The starting design was a nanobody (VHH) of 125 residues, set against a putative quinol monooxygenase from Streptomyces hirsutus; the target sequence used may be a single domain of that protein. Every structure and every outcome below was computed, drawn from a model's own judgement of the interface, and nothing was measured at the bench.

Target sequence: MSQMALCVRFTLRDGAGEAFDELVREAAAAVLEREPGTLVYARSEVQGAPNQRLFFELHADRVAFDEN

Starting design: EVQLVESGGGLVQPGGSLRLSCAASGFTLDFYVLAWFRQAPGKEREGVSGISTSDGSTYYADSVKGRFTISSDNAKNTVYLQMNSLRPEDTAVYYCARGYPGRFGIRRESRYFYWGKGTLVTVSS

Predicted structure:
Amino acid sequence: MSQMALCVRFTLRDGAGEAFDELVREAAAAVLEREPGTLVYARSEVQGAPNQRLFFELHADRVAFDEN
Amino acid sequence: EVQLVESGGGLVQPGGSLRLSCAASGFTLDFYVLAWFRQAPGKEREGVSGISTSDGSTYYADSVKGRFTISSDNAKNTVYLQMNSLRPEDTAVYYCARGYPGRFGIRRESRYFYWGKGTLVTVSS
Repeated sequence: MSQMALCVRFTLRDGAGEAFDELVREAAAAVLEREPGTLVYARSEVQGAPNQRLFFELHADRVAFDEN
Repeated sequence: EVQLVESGGGLVQPGGSLRLSCAASGFTLDFYVLAWFRQAPGKEREGVSGISTSDGSTYYADSVKGRFTISSDNAKNTVYLQMNSLRPEDTAVYYCARGYPGRFGIRRESRYFYWGKGTLVTVSS
């Protein structure tokens, strides 16, 4: 069974990092509760790039991926 | 506070056109997914079209492809839905909604947590 992933690099305007991080925190709580086939919904800082974030989702299989 | 305000609804004849606007406040259109949903009387609310404001990627329900066009003007903090070749079955209250970043889809409302009050579109002879 192959898990499916989405990875996106966001380049944020200066000062938008806190708002983006809070949005993803709020979203993760809701998504992980409502979507059992979504295993990871998260963001990460990018070392050396304070205005960038890597955003990723991990889905249990293609069916879970396609349902969204 | 986050607000989404729809406008542009009205009465139009079949074959006509309307342009809906969704004015956003309390956030900028940098990294969100915005979408139009509609609800006809007695029916479930359904996704119509969506746009990722970070890169302009768009999505359309099959029933509106080729007739409707979603766009954004990030400088005006506004999303638009151009509706052409309107049909009686397009009659509904149209809602603007803001979704979280990520997997883009309009089949389910679960990814959209902020909603406007809607604007009525009536397509009738």

Numbering runs sequentially along each chain, so the nanobody positions do not follow an antibody numbering scheme.

In the starting model, the nanobody used CDR1 and a long CDR3 to cover a surface made of target helices, strands and loops. Phe31, in CDR1, sat in a greasy patch formed by the target's Phe10, Leu12, Phe20 and Leu23, with Tyr32 beside it on Leu23. Asp30 paired its charge with the target's Arg13, and Thr28 hydrogen-bonded to the same arginine. In CDR3, Tyr100 and Pro101 extended the nonpolar contact, and the backbone of Pro101 hydrogen-bonded to Tyr41. Further along the loop came a basic stretch: Arg103 bonded to Glu57 through its backbone and to the backbone of Phe65 through its side chain, Arg108 formed a salt bridge with Glu67, and Arg111 formed salt bridges with Glu35 and Glu57. Phe113 rested on Ala30 and Arg34, and Tyr114 hydrogen-bonded to Glu26. This design was the first reference. A variant replaced it only if its predicted affinity was higher.

### P101V

The first swap was at Pro101 in CDR3, which lay against the target's Phe10, Phe20 and Leu23 while its backbone bonded to Tyr41. Predicted affinity stayed about level, and the reference was unchanged. Val101 kept the backbone bond and the contact with Phe10 but lost Phe20 and Leu23, and the binder's Phe31 let go of Leu12. Valine is also nonpolar, which may be why the thinner packing cost so little.

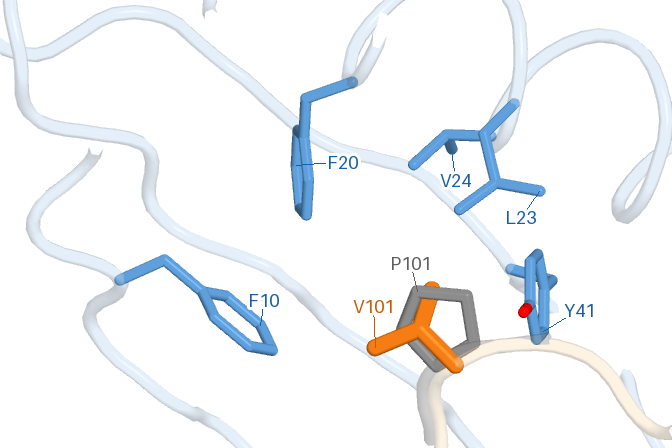
Close-up of P101V, with the old side chain in gray, the new one in orange and the target's Phe10, Phe20, Leu23, Val24 and Tyr41 in blue. Here and below, any dashes link polar atoms that lie close in one sampled model; the text goes by what most predictions agree on, which may be fewer bonds.

### F31Y

Phe31, in CDR1, filled the patch between the target's Phe10, Leu12, Phe20 and Leu23. Changing it to tyrosine added a hydroxyl group to the ring. The variant was predicted to bind about as well as the reference, which was kept. Tyr31 stayed on Leu12 and Phe20, lost Phe10 and Leu23, and gained a side-chain hydrogen bond to the backbone of Arg13. That polar bond plausibly offset the lost packing, since the aromatic ring itself was retained.

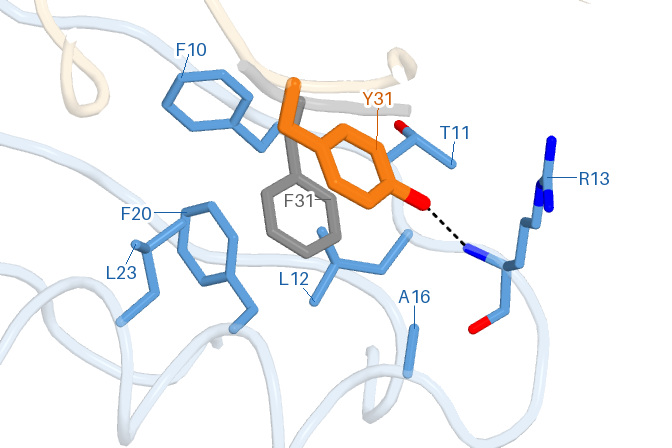
Close-up of F31Y with the target's Phe10, Thr11, Leu12, Arg13, Ala16, Phe20 and Leu23.

### Y100L

Tyr100, near the start of CDR3, packed on the target's Leu23, Glu26 and Ala27. The swap to leucine removed the ring and kept a nonpolar side chain. There was no clear change in predicted affinity, so the reference stood. Leu100 held only Ala27, while elsewhere the binder's Phe31 picked up Ala19 and its Ser54, in CDR2, came to rest on Phe10. Those small gains may have balanced the loss of the larger side chain.

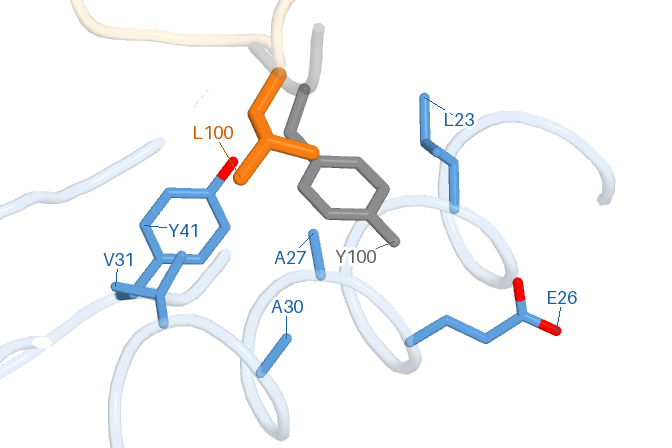
Close-up of Y100L with the target's Leu23, Glu26, Ala27, Ala30, Val31 and Tyr41.

### R98H

Arg98, at the base of CDR3, sat at the margin of the interface and came only fleetingly near the target's Leu23. Histidine is smaller and usually carries less positive charge. Predicted affinity was essentially the same as before, and arginine remained in the reference. His98 made no lasting contact with the target. With so little to lose at this position, a flat result is unsurprising.

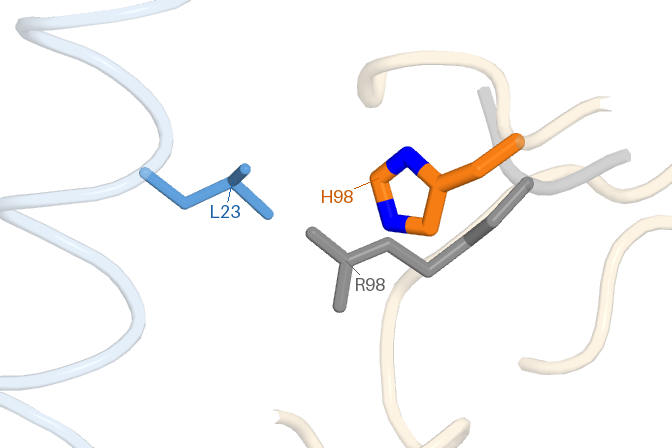
Close-up of R98H with the target's Leu23.

### G102P+G105N

This variant changed two CDR3 glycines together. Gly102 passed close to the target's Leu6, Phe55 and Glu57, and Gly105 lay near Asn68, neither with a firm hold. The pair left predicted affinity about where it was, and both glycines stayed in the reference. The model placed neither Pro102 nor Asn105 reliably enough to read contacts from it. The contacts therefore do not explain the result, and opposing effects from the two swaps could have cancelled.

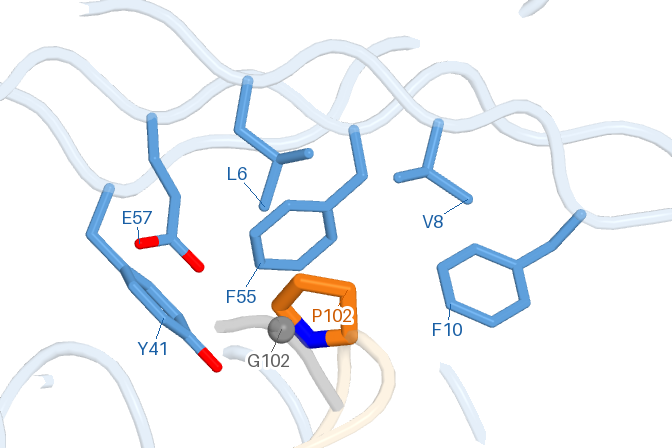
Close-up of G102P with the target's Leu6, Val8, Phe10, Tyr41, Phe55 and Glu57.

### R103Y+R108K

Two CDR3 arginines were altered at once. Arg103 bonded to Glu57 through its backbone and to the backbone of Phe65 through its side chain, and packed on Phe65 and Asn68; Arg108 formed a salt bridge with Glu67. Despite those contacts, predicted affinity barely moved, and the reference kept both arginines. The positions of Tyr103 and Lys108 were too uncertain to list new contacts. Lysine preserves the positive charge at 108, which may have helped the variant hold its ground.

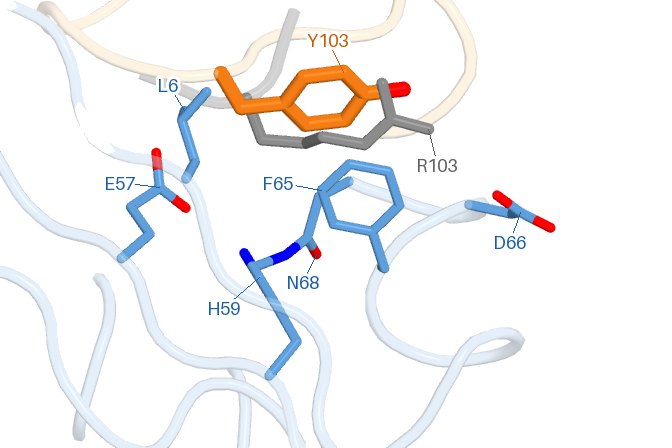
Close-up of R103Y with the target's Leu6, Glu57, His59, Phe65, Asp66 and Asn68.

### T28K+P101Q

Thr28, in CDR1, hydrogen-bonded to the target's Arg13, and Pro101, in CDR3, packed on Phe10, Phe20 and Leu23 with its backbone bonded to Tyr41. The first became a positively charged lysine and the second a polar glutamine. Taken together, the swaps brought no real shift in predicted affinity, and neither was carried forward. Neither new side chain was modelled with enough certainty to assign contacts, so why the variant held level is unclear.

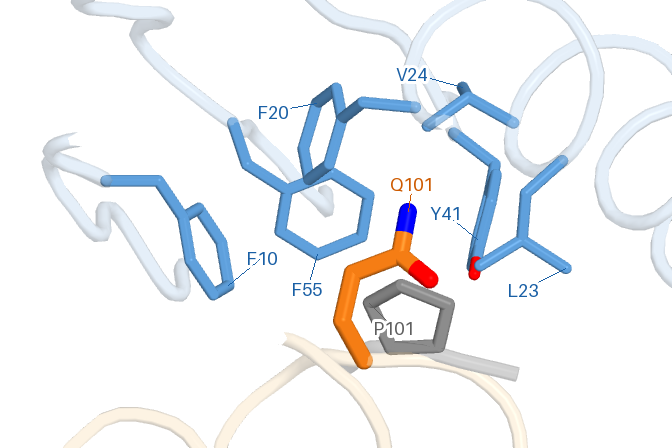
Close-up of P101Q with the target's Phe10, Phe20, Leu23, Val24, Tyr41 and Phe55.

### S110T

Ser110, late in CDR3, brushed past the target's Arg34 and Glu35. Threonine keeps the hydroxyl group and adds one methyl. The computed outcome was again about even, and serine stayed. Thr110 remained only loosely near Glu35, while the binder's Ser54 gained contact with Phe10. So conservative a swap at a lightly used position would be expected to change little.

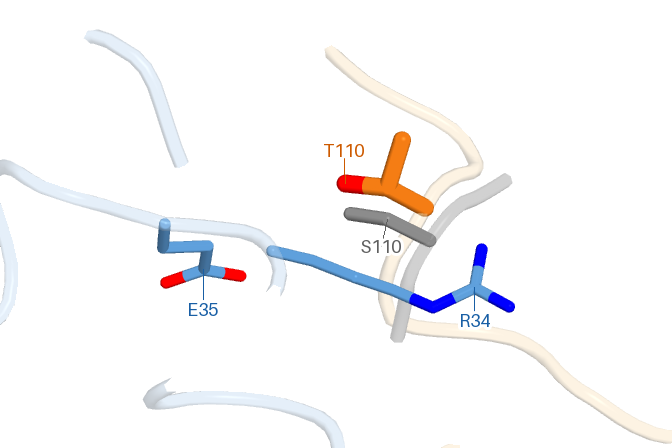
Close-up of S110T with the target's Arg34 and Glu35.

### Y100L+F104N

Here Y100L returned alongside a second CDR3 swap. Tyr100 touched the target's Leu23, Glu26 and Ala27, whereas Phe104 had only a passing contact with Asn68. Predicted affinity matched the reference closely, and neither swap was adopted. Leu100 again kept Ala27 alone, and Asn104 made no lasting contact. Because Phe104 had contributed so little, replacing its ring with a small polar group probably removed little direct binding.

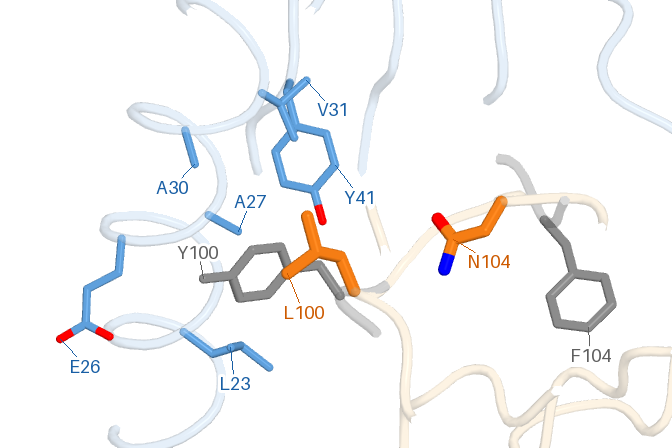
Close-up of Y100L+F104N with the target's Leu23, Glu26, Ala27, Ala30, Val31 and Tyr41.

### F104V

Phe104 was next changed alone, to a smaller nonpolar residue; in the reference it only grazed the target's Asn68. Predicted affinity rose, and V104 entered the reference. Val104 itself made no lasting contact with the target. Elsewhere, the binder's Ser54 gained Phe10 and its Arg107 gained Glu67. The Ser54 contact had also appeared in variants that stayed level, so the contacts do not clearly account for the gain.

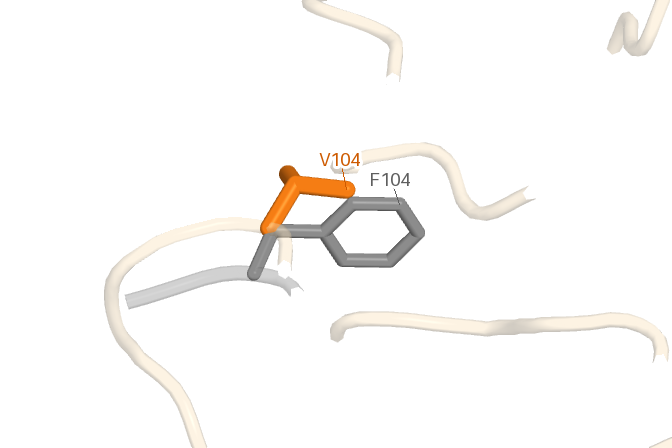
Close-up of F104V; no target residue lies close enough to be drawn.

### G102D

Built on the reference with Val104, this variant put an acidic side chain at Gly102 in CDR3, a position that came briefly near the target's Leu6, Phe55 and Glu57. Predicted affinity fell, and glycine was retained. The model gave no dependable placement for Asp102. A likely reason is charge: aspartate would bring a negative group towards Glu57, which is also negative. The earlier proline at this position, tested with G105N, carried no such charge.

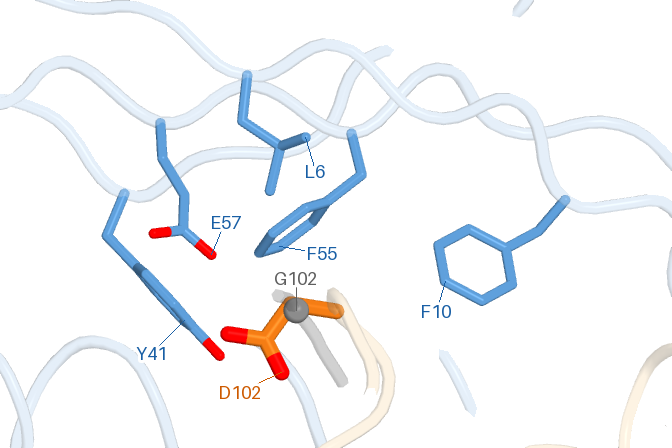
Close-up of G102D with the target's Leu6, Phe10, Tyr41, Phe55 and Glu57.

### P101T+R107N

In the updated reference, Pro101 packed on the target's Phe20 and Leu23 and kept its backbone bond to Tyr41. Arg107, also in CDR3, hydrogen-bonded to the backbone of Asp66 and packed on Glu67 and Asn68. With threonine and asparagine in their places, predicted affinity fell, and both original residues stayed. No reliable contacts could be assigned to either newcomer. Asparagine lacks the positive charge that arginine offered near Glu67, which may have contributed, but the variant does not separate the two swaps.

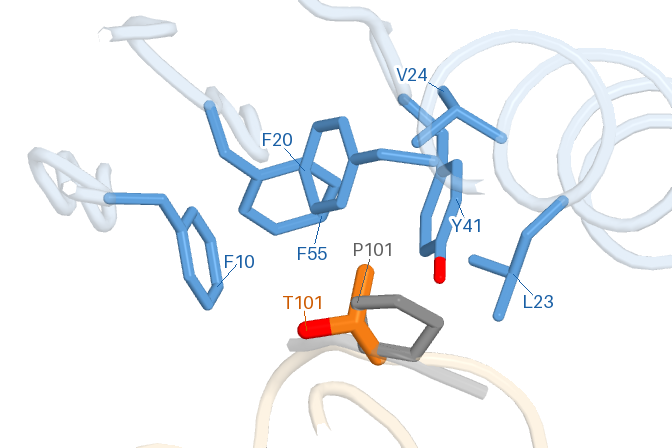
Close-up of P101T with the target's Phe10, Phe20, Leu23, Val24, Tyr41 and Phe55.

### R103V+R111Q

Both swaps removed a positive charge from CDR3. Arg103 bonded to Glu57 through its backbone and to the backbone of Phe65 through its side chain, and also packed on Phe65. Arg111 formed salt bridges with Glu35 and Glu57 and packed on Asn68. Predicted affinity dropped sharply, leaving the reference as it was. Neither Val103 nor Gln111 settled into a trustworthy position. Glutamine is uncharged and cannot replace the salt bridges of Arg111, a probable part of the loss, though the share due to R103V is unknown.

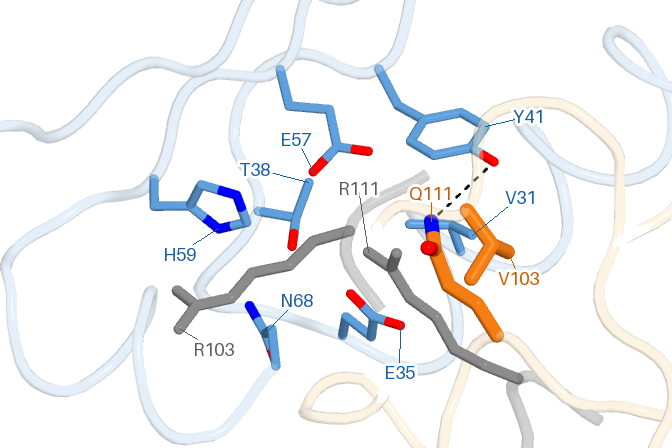
Close-up of R103V+R111Q with the target's Val31, Glu35, Thr38, Tyr41, Glu57, His59 and Asn68.

### Y100W+R103K

By this stage Tyr100 packed on the target's Ala27, Ala30 and Val31, while Arg103 held Glu57 through its backbone and the backbone of Phe65 through its side chain. The pair of swaps brought a larger aromatic residue and a different positively charged one. Predicted affinity rose, and both joined V104 in the reference. Trp100 kept the earlier contacts and added Leu23; Lys103 kept both hydrogen bonds and added packing on Asn68, as the binder's Arg107 gave up that residue. The broader nonpolar surface of tryptophan may have helped, but the gain belongs to the pair.

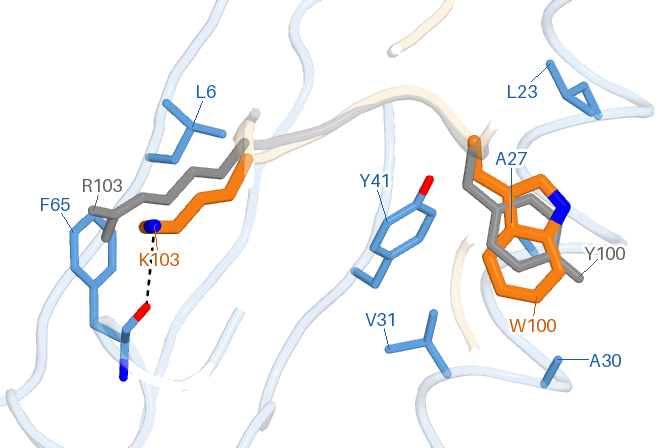
Close-up of Y100W+R103K with the target's Leu6, Leu23, Ala27, Ala30, Val31, Tyr41 and Phe65.

### F31E

CDR1 Phe31 was still surrounded by the target's Phe10, Leu12, Phe20 and Leu23 when it was changed to glutamate. Predicted affinity fell by a wide margin, and phenylalanine stayed in the reference. The model could not place Glu31 with any assurance. A negative charge is poorly suited to a patch of nonpolar side chains, which probably explains the loss. Tyrosine, which held level here, had kept the aromatic ring.

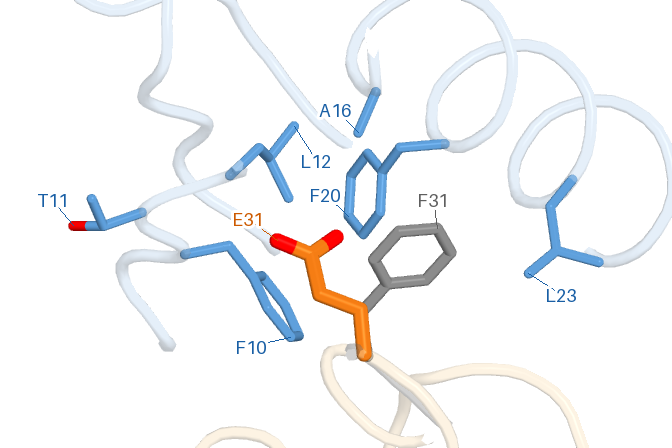
Close-up of F31E, the variant laid onto the earlier design's pose, with the target's Phe10, Thr11, Leu12, Ala16, Phe20 and Leu23.

### G105S+F113E

Gly105, in the middle of CDR3, lay near the target's Asn68 without a real hold. Phe113, at the far end of the loop, no longer had a lasting contact in the current reference. Serine and glutamate replaced them, and predicted affinity rose strongly, so both swaps were carried forward. Ser105 now packed on Asn68, Glu113 came only fleetingly near Leu23, and the binder's Arg108 lost its packing on Glu67. These changes look too small to explain so large a gain, and the two swaps were not tested apart.

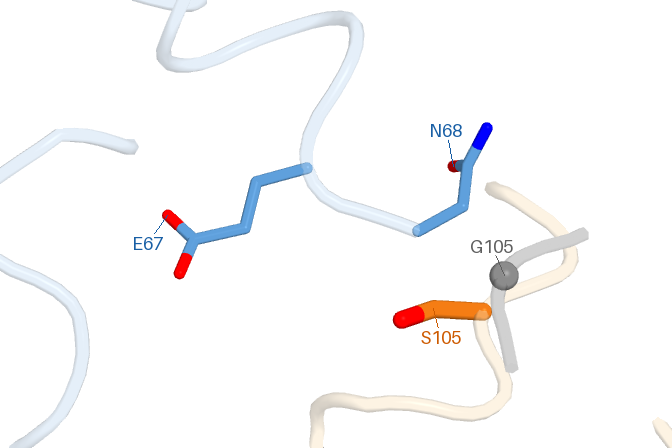
Close-up of G105S with the target's Glu67 and Asn68.

### S54I

Ser54, in CDR2, rested on the target's Phe10. Isoleucine is larger and nonpolar. Predicted affinity rose again, and I54 became part of the reference. Ile54 touched both Val8 and Phe10, the neighbouring Asp55 gained Val8, and Phe31 exchanged its contact with Phe10 for one with Ala19. The likely reason is that a bulkier nonpolar side chain covers this nonpolar patch better than a small polar one.

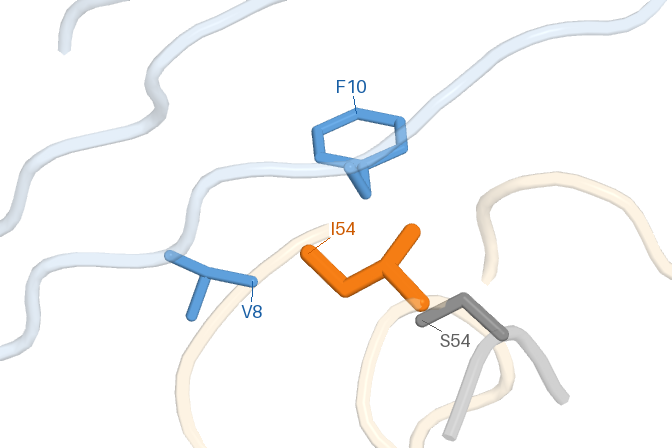
Close-up of S54I with the target's Val8 and Phe10.

### Y59L+P101D

Tyr59, in CDR2, packed on the target's Asn68. Pro101 still lay on Phe20 and Leu23, with its backbone bonded to Tyr41. Leucine and aspartate took their places, and predicted affinity fell heavily; the reference kept its tyrosine and proline. Neither replacement could be positioned with confidence. Aspartate would set a negative charge beside nonpolar Phe20 and Leu23, a plausible cause of much of the damage, but Y59L may have added to it.

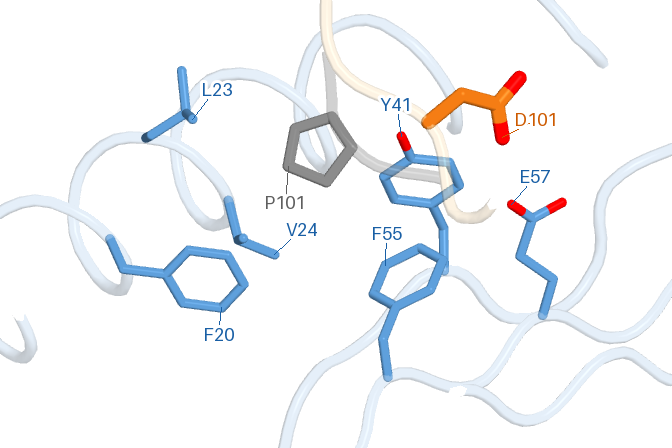
Close-up of P101D with the target's Phe20, Leu23, Val24, Tyr41, Phe55 and Glu57.

### The final design

The best design overall was therefore the reference that carried S54I, Y100W, R103K, F104V, G105S and F113E. Its predicted affinity was far higher than that of the starting design, and the model was confident in its interface.

Final design: EVQLVESGGGLVQPGGSLRLSCAASGFTLDFYVLAWFRQAPGKEREGVSGISTIDGSTYYADSVKGRFTISSDNAKNTVYLQMNSLRPEDTAVYYCARGWPGKVSIRRESRYEYWGKGTLVTVSS

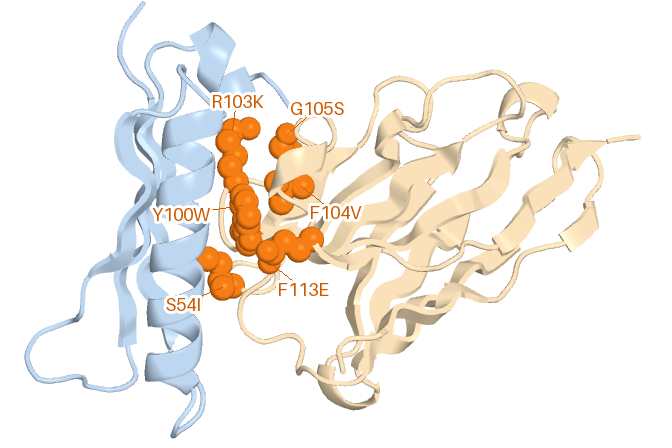
The whole final complex, with the target in pale blue, the binder in pale orange and the side chains that differ from the start shown as orange spheres.

### What this target wants from a binder

The predictions favor a nonpolar core flanked by positive charge. At 31, an aromatic side chain suits the patch around the target's Leu12, Phe20 and Leu23: tyrosine was tolerated, whereas glutamate was strongly disfavored. At 54, a bulky nonpolar residue is favored against Val8 and Phe10, and S54I showed this on its own. At 100, a nonpolar side chain facing Ala27, Ala30 and Val31 seems sufficient, since leucine held level; tryptophan looks better, although its gain came together with R103K.

Position 101 accepted valine alone, and glutamine alongside T28K, without a clear change. Threonine and aspartate appeared only in pairs that lost ground, so proline is the cautious choice, and a negative charge there looks risky.

Among the basic residues, Arg111 is the one to protect. In the final model it still bridges Glu35 and Glu57, and the variant that removed it fell sharply, though R103V was present too. Lysine at 103 keeps the bonds to Glu57 and to the backbone of Phe65. Arg107 and Arg108 also lie along this acidic edge, Arg108 now in a salt bridge with Glu35, but no variant settles how much either matters. Asp30, paired with Arg13, was never changed.

Small changes deserve attention as well. Valine at 104 improved the prediction without touching the target, and G105S with F113E brought a large gain that their contacts do not explain; neither result should be turned into a firm chemical rule. Acidic groups are best kept away from 31 and from 102, where aspartate alone lowered predicted affinity near Glu57. Positions 98 and 110 appear forgiving, at least towards the single conservative swaps tried there.